The starting design was a minibinder of 69 residues, set against the small ribosomal subunit protein uS8 from the Patescibacteria group.

Target sequence: MHSSPILDFLVRIKNAYAVGKKTIKSPSSKTRESIAKLMVKHSYLDNFSVEGKTKKIITLKLSYNDKEPSFTNLKIFSKPGRRIYSPVSSLPWGKTKNSLIIVSTSTGIISHKEAKKQNVGGEIIAEIW

Starting design: GEEEEAYLKAQARELLDRVRPYVDDDPESPAFQLMYAFEMMLEGEVKPTPASIRELRRLVDEVEAAENQ

The binder touched the target with two helices and the loop between them. From its first helix, Arg13 and Arg20 formed salt bridges with the target's Asp8. The loop residue Pro27 rested against the target's Lys25 and Ile57. On the second helix, Phe32, Met35 and Tyr36 surrounded the target's own Pro27, with Tyr36 also reaching Lys55, Lys56 and Ile57. Farther along that helix, Glu39, Leu42 and Glu43 met the target's Pro5, and both glutamates paired with its Arg32.

Every structure and outcome here was computed by a predictive model, and none was confirmed by experiment. Each round altered the best design so far, called the template, and was judged against it. Edited residues always belong to the binder.

Round 1 changed Tyr36 to Gln and Glu43 to Gln, and the variant was predicted to bind far worse. The model could not place it reliably on the target. The edits removed both an aromatic ring lying against the target's Pro27, Lys55 and Ile57 and the charge that paired with its Arg32. Either loss could have been responsible, and the starting design remained the template.

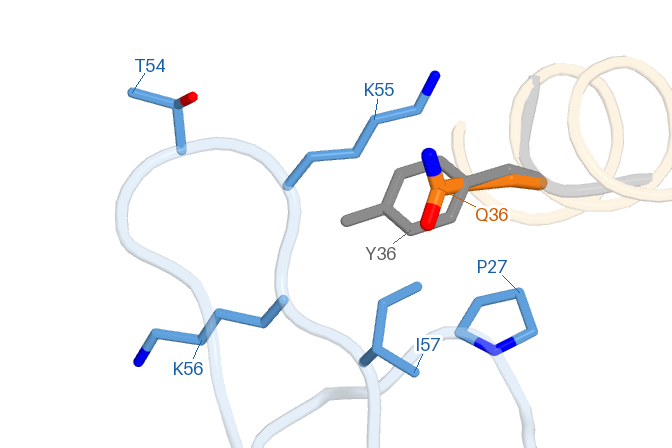
Tyr36 to Gln, overlaid on the template's pose near the target's Pro27, Lys55 and Ile57, with the old side chain gray, the new one orange and target residues blue. Each close-up shows one of several predicted models, with close polar atoms joined by dashes; only those that persist from model to model count as bonds in the text.

Round 2 took Glu2 to Pro and Glu39 to Tyr, and predicted binding was stronger. Position 2 had no steady contact with the target before or after. Glu39 had paired with the target's Arg32 but sat close to the like charge of Asp8. Tyrosine kept the contacts with Pro5 and Pro27, lay against Arg32 and Asp8, and hydrogen bonded to the latter.

Elsewhere, the binder's Leu16 met Asp8 and its Gln33 hydrogen bonded to Lys55, while its Arg13 lost the salt bridge and its Asp17 came near Asp8's charge. Trading a repulsion for a hydrogen bond at position 39 is a plausible source of the gain, though neither edit was tested alone. Both entered the template.

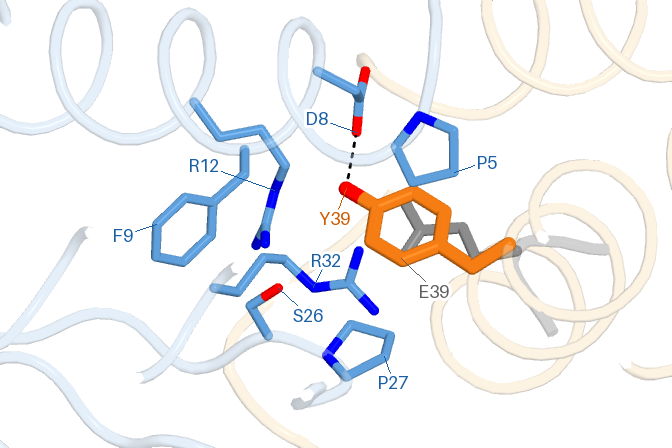
Glu39 to Tyr among the target's Pro5, Asp8, Pro27 and Arg32.

In round 3, Phe32 to Tyr made the design much less likely to bind, by the model. The phenyl ring had covered the target's Lys25, Ser26, Pro27 and Ile57, and the variant found no dependable placement. Tyrosine adds only a hydroxyl, so the site may have lacked either room or a hydrogen bonding partner for it. Phe32 stayed.

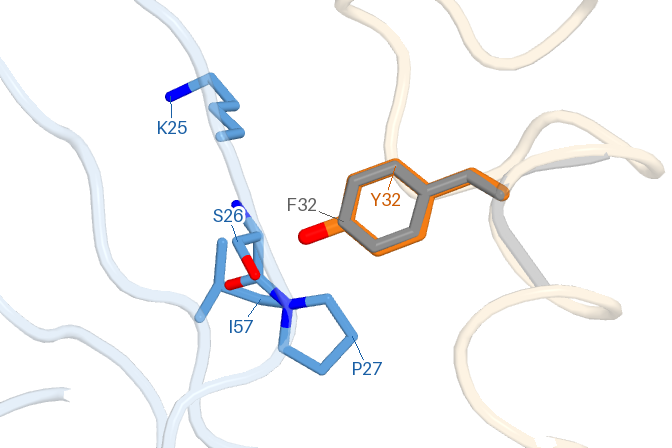
Phe32 to Tyr, overlaid on the template's pose beside the target's Lys25, Ser26, Pro27 and Ile57.

Round 4 tried Tyr36 to Arg, which weakened predicted binding sharply and was discarded. Tyrosine had offered a flat face to the target's Pro27, Lys55 and Ile57 and a hydrogen bond to the backbone of Lys56. With arginine, the model reached no convincing complex. A flexible, positive side chain probably substituted poorly for a ring, especially beside the target's lysines.

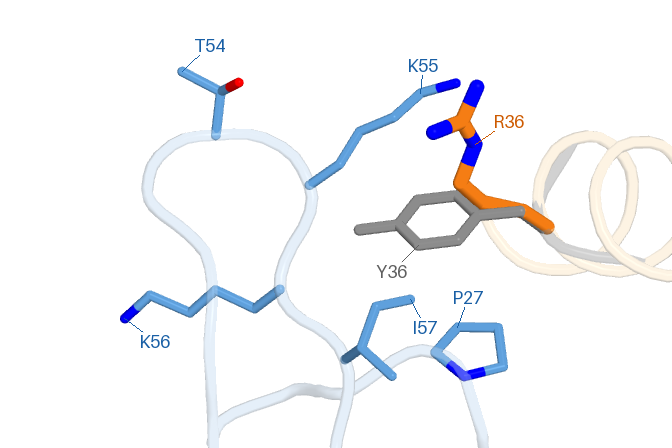
Tyr36 to Arg, overlaid on the template's pose near the target's Pro27, Lys55, Lys56 and Ile57.

With Glu43 to Lys in round 5, the design was predicted to bind far worse. Glutamate had touched the target's Pro5 and formed a salt bridge with its Arg32, whereas the variant's position was left uncertain. Reversing the charge presumably removed that attraction and may have added a repulsion. The template kept its glutamate.

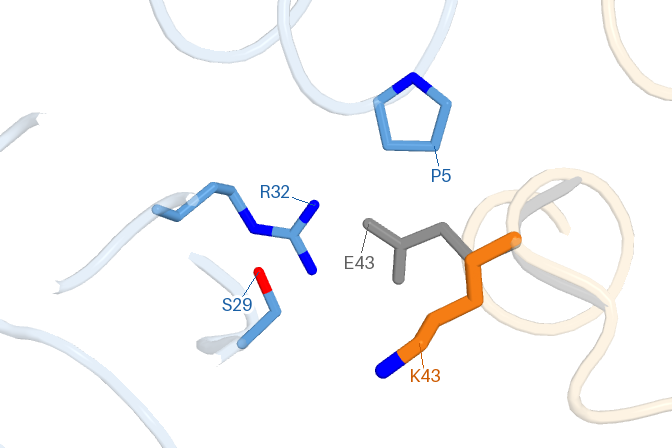
Glu43 to Lys, overlaid on the template's pose by the target's Pro5 and Arg32.

Round 6 changed Leu16 to His, and predicted binding was much weaker. Leucine had leaned against the target's Asp8, and the histidine variant could not be docked with any certainty. So modest a contact does not readily explain so large a loss. Leucine may also have supported the binder's own fold, and it was retained.

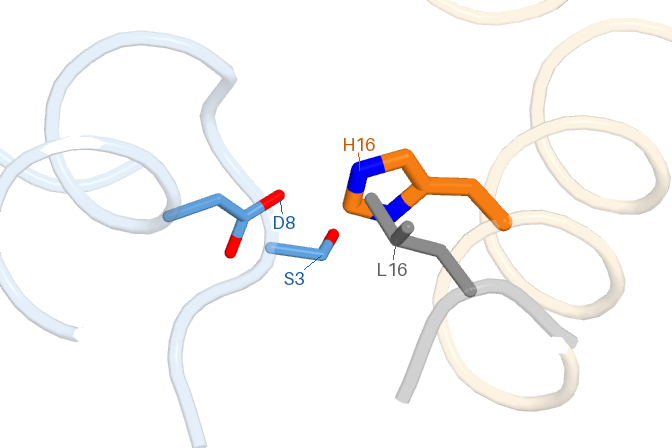
Leu16 to His near the target's Ser3 and Asp8.

Met35 to Lys, in round 7, left the design far less likely to bind, by the model, and was not kept. Methionine had lain against the target's Arg12 and Pro27, but no trustworthy arrangement emerged with lysine. The two side chains are similarly long and flexible, so the likely trouble was a positive charge placed next to an arginine and a nonpolar proline ring.

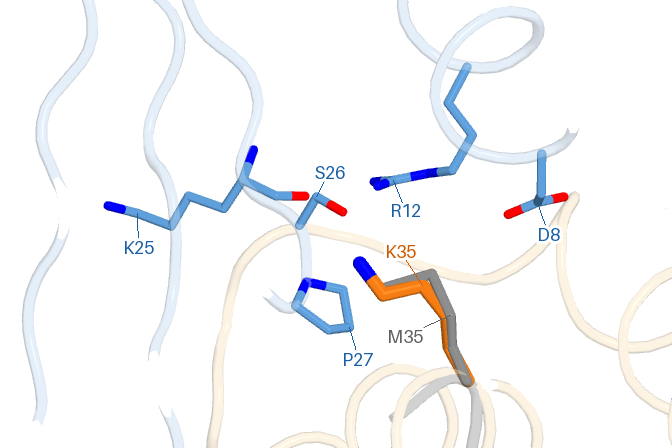
Met35 to Lys, overlaid on the template's pose near the target's Arg12 and Pro27.

Round 8 changed Asp25 to Asn in the binder's loop, and the variant was predicted to bind better. Aspartate had hydrogen bonded to the backbone of the target's Lys25. Asparagine bonded to the backbone at both Thr23 and Lys25, and also settled against Ile24 and Lys25. An amide can donate as well as accept hydrogen bonds, which probably suited the alternating NH and carbonyl groups of this strand. Asn25 joined the template.

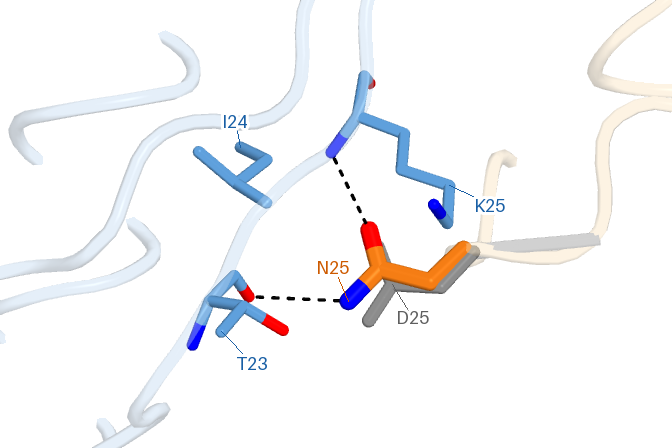
Asp25 to Asn alongside the target's Thr23, Ile24 and Lys25.

In round 9, Tyr36 to Trp strengthened predicted binding. Tryptophan gave up tyrosine's hydrogen bond to the backbone of the target's Lys56 and rested against that residue instead, while still covering Pro27, Lys55 and Ile57. Lysines have long hydrocarbon stems that can lie along an aromatic face, and the broader ring apparently gained more from this surface than the hydrogen bond had supplied. Trp36 was carried forward.

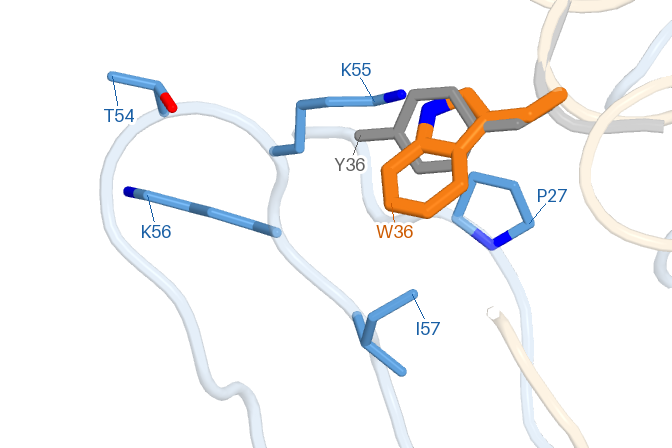
Tyr36 to Trp against the target's Pro27, Lys55, Lys56 and Ile57.

Round 10 tested Glu43 to Ala, and the design was predicted to bind much worse. Alanine could neither pair with the target's Arg32 nor reach as far toward Pro5, and the model found no settled way to bind. Since alanine brings no positive charge, the result suggested that losing glutamate was costly even without repulsion. The edit was dropped.

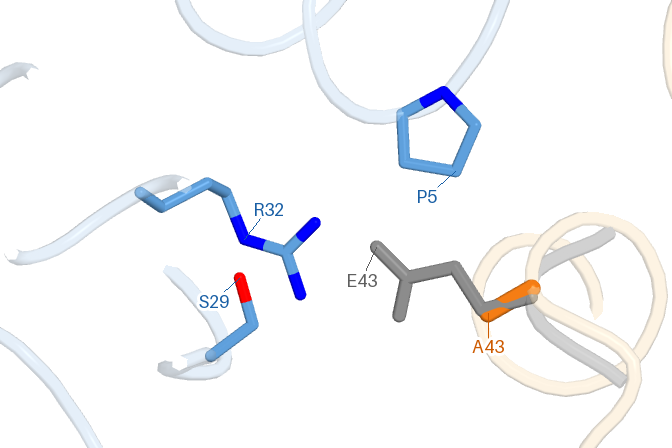
Glu43 to Ala, overlaid on the template's pose near the target's Pro5 and Arg32.

Round 11 combined Trp36 to Tyr with Tyr39 to Glu, and predicted binding was far weaker. Tyr36 recovered its backbone hydrogen bond to the target's Lys56. Glu39 regained the salt bridge with Arg32, but it lost touch with Pro27 and again set its charge near Asp8. The binder's Arg13 left Pro80 to pair with Asp8 and its Gln33 bonded to Lys55, while its Leu16 lost Asp8 and its Arg20 lost Val11.

The restored polar contacts seemingly could not make up for the lost packing and renewed repulsion. The cost could not be divided between the two edits, and the template kept Trp36 and Tyr39.

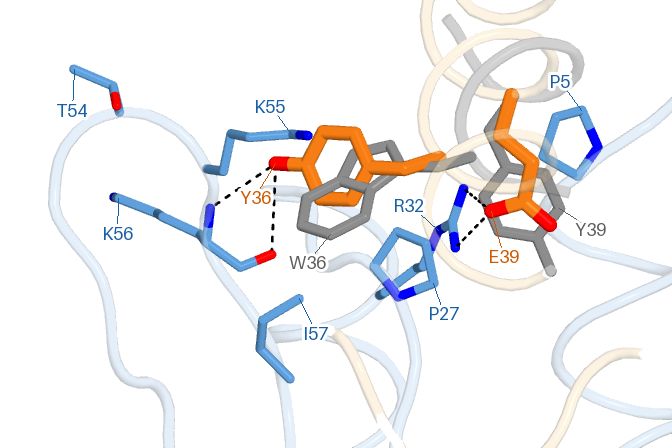
Trp36 to Tyr and Tyr39 to Glu, with the target's Pro5, Pro27, Arg32, Lys55, Lys56 and Ile57.

Gln33 to Met and Glu43 to Lys, paired in round 12, made binding much less likely, by the model. In the template, Gln33 only grazed the target's Lys55, while Glu43 held the salt bridge to Arg32. The variant had no reliable placement and was set aside. Lys43 alone had been very costly in round 5, so little could be learned about methionine.

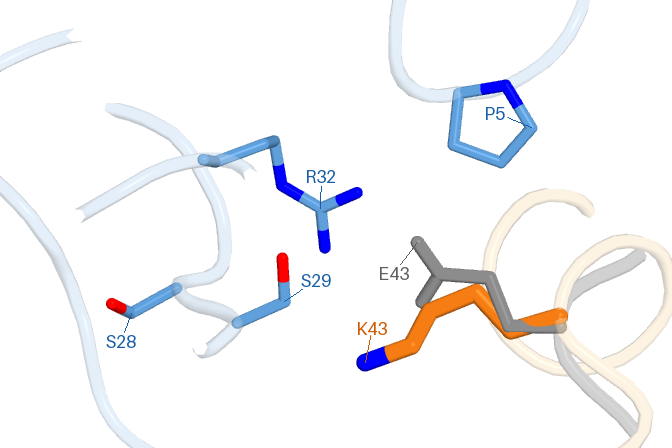
Glu43 to Lys, overlaid on the template's pose beside the target's Pro5, Ser29 and Arg32.

Round 13 changed Leu16 to Phe and Asn25 to Thr, giving a design predicted to bind far worse. The model was unsure where it sat. Phenylalanine added bulk where leucine had met the target's Asp8, and threonine lacked the amide that had bonded to the backbone of Thr23 and Lys25. Either could have unsettled the complex, and neither was adopted.

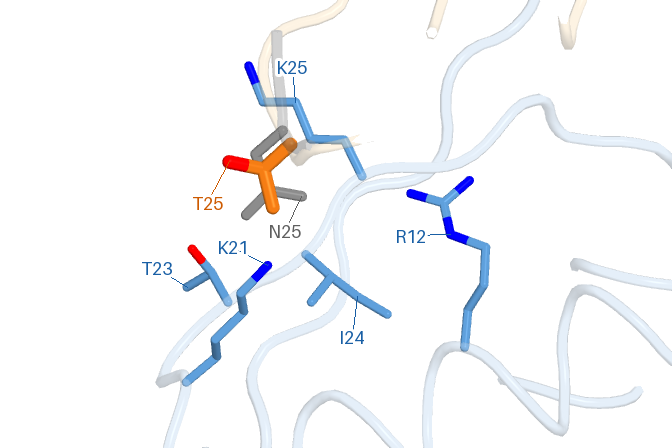
Asn25 to Thr near the target's Thr23, Ile24 and Lys25.

In round 14, Glu43 to Leu greatly weakened predicted binding and left the complex poorly defined. Leucine might in principle have covered the target's Pro5, but it offered no charge to Arg32. Taken with the lysine and alanine results, this pointed to the salt bridge as glutamate's main contribution. Glu43 remained.

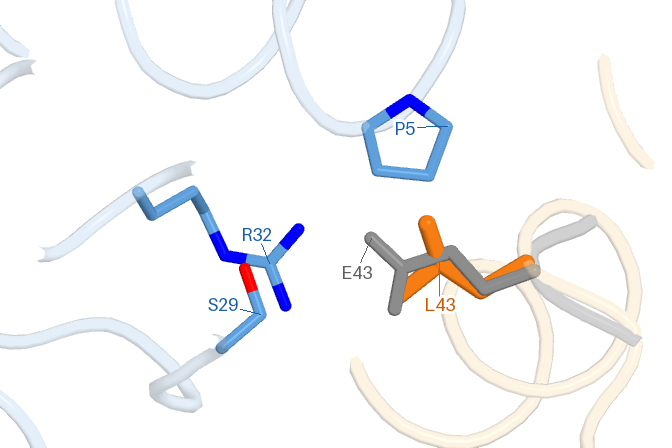
Glu43 to Leu, overlaid on the template's pose next to the target's Pro5 and Arg32.

Round 15 made the edit Tyr39 to Val, and the variant was far less likely to bind, by the model. Tyrosine had spanned the target's Pro5, Asp8, Pro27 and Arg32, with a hydrogen bond to Asp8. No credible docking was found with valine, which was probably too short to fill that space and has no hydroxyl. Merely avoiding a negative charge here appeared insufficient, and Tyr39 stayed.

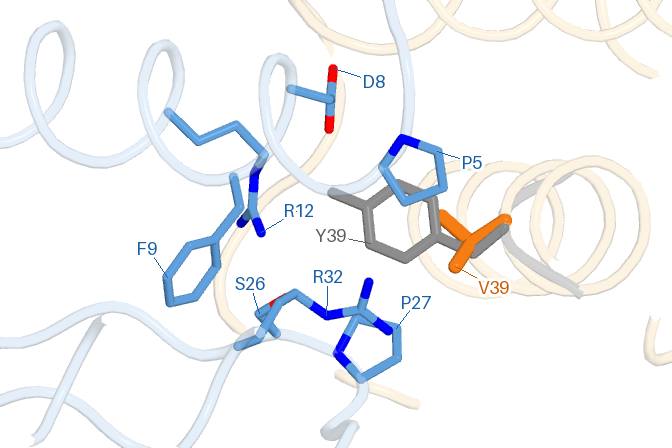
Tyr39 to Val, overlaid on the template's pose amid the target's Pro5, Asp8, Pro27 and Arg32.

For Leu16 to Phe with Glu43 to Thr, in round 16, predicted binding was much weaker. The edits altered the contact with the target's Asp8 and removed the charge facing its Arg32, and the model could not fix the binder's position. Losing glutamate may have been enough, so the effect of Phe16 itself stayed unresolved. The template was unchanged.

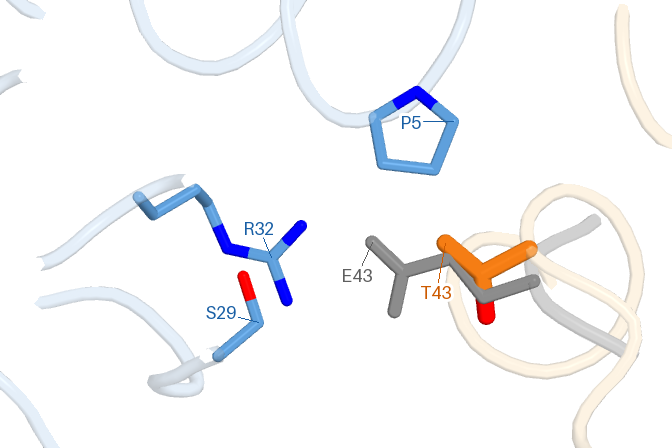
Glu43 to Thr, overlaid on the template's pose close to the target's Pro5 and Arg32.

Round 17 changed Trp36 to Asp, and the design was predicted to bind far worse. Aspartate still touched the target's Pro27 and formed a salt bridge with Lys55, and the binder's Arg20 gained contact with Asp8. However, the packing against Lys55, Lys56 and Ile57 disappeared. This patch seemed to reward broad aromatic cover more than a complementary charge, so Trp36 was kept.

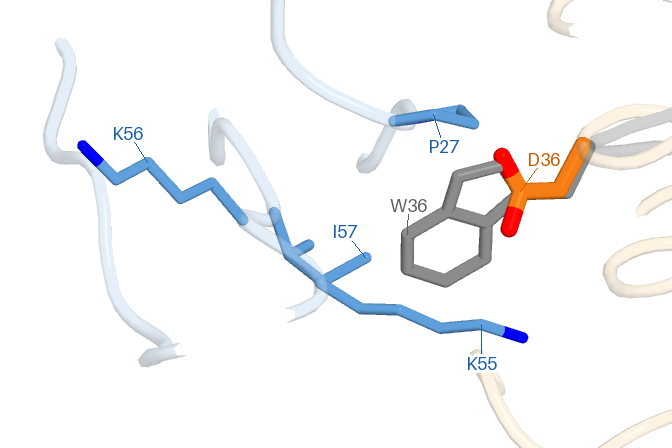
Trp36 to Asp by the target's Pro27, Lys55, Lys56 and Ile57.

In round 18, Arg20 to Ile and Asn25 to Gln made the design much less likely to bind, by the model. Arg20 had hydrogen bonded to the target's Ser3, paired with Asp8 and lain along Val11 and Arg12, whereas isoleucine only touched Asp8. Gln25, a methylene longer than asparagine, lost the backbone hydrogen bonds and met only Ile24.

As in round 11, the binder's Arg13 moved from Pro80 to Asp8, its Gln33 bonded to Lys55, and its Leu16 lost contact. Both edited sites gave up polar interactions, so neither could be singled out, and both edits were rejected.

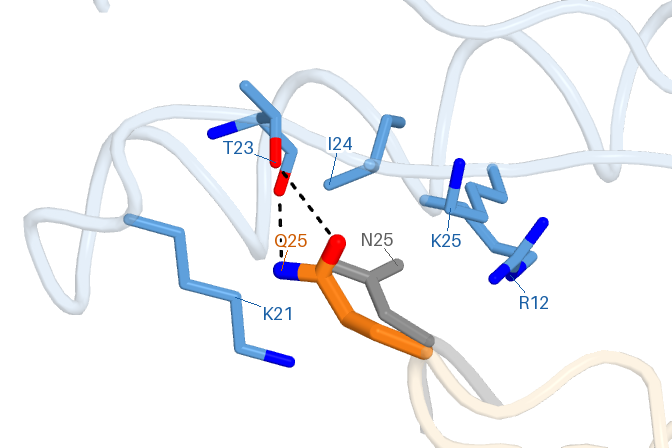
Asn25 to Gln beside the target's Thr23, Ile24 and Lys25.

The best design overall was the template from round 9, carrying Glu2 to Pro, Asp25 to Asn, Tyr36 to Trp and Glu39 to Tyr. It was predicted to bind far better than the starting design, and the model was confident of its interface.

Final design: GPEEEAYLKAQARELLDRVRPYVDNDPESPAFQLMWAFYMMLEGEVKPTPASIRELRRLVDEVEAAENQ

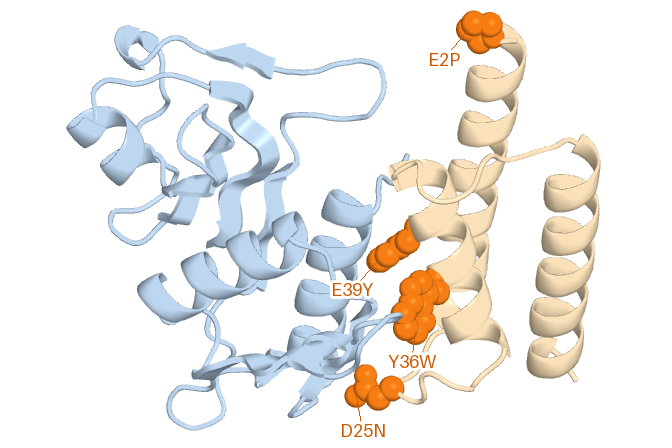
The whole final complex, with the target pale blue, the binder pale orange and the side chains that differ from the start as orange spheres.

Against this target, the predictions favored a largely aromatic cluster around the target's Pro27. That meant phenylalanine without an added hydroxyl at binder position 32, uncharged methionine at 35, and a broad ring at 36, where tryptophan did best. At 39 they favored tyrosine, which could reach from Pro5 to Pro27 and hydrogen bond to Asp8.

Around that cluster, they favored glutamate at binder position 43 for the target's Arg32, and the short amide of asparagine at 25 for the backbone of Thr23 and Lys25. Leucine at 16 and arginine at 20 were worth keeping beside the target's Asp8, although Arg20 was never edited alone. The changes to avoid, by these predictions, were a positive charge at 35, 36 or 43, a neutral replacement for Glu43, and a small side chain in place of the ring at 36 or 39, even one that offered a salt bridge.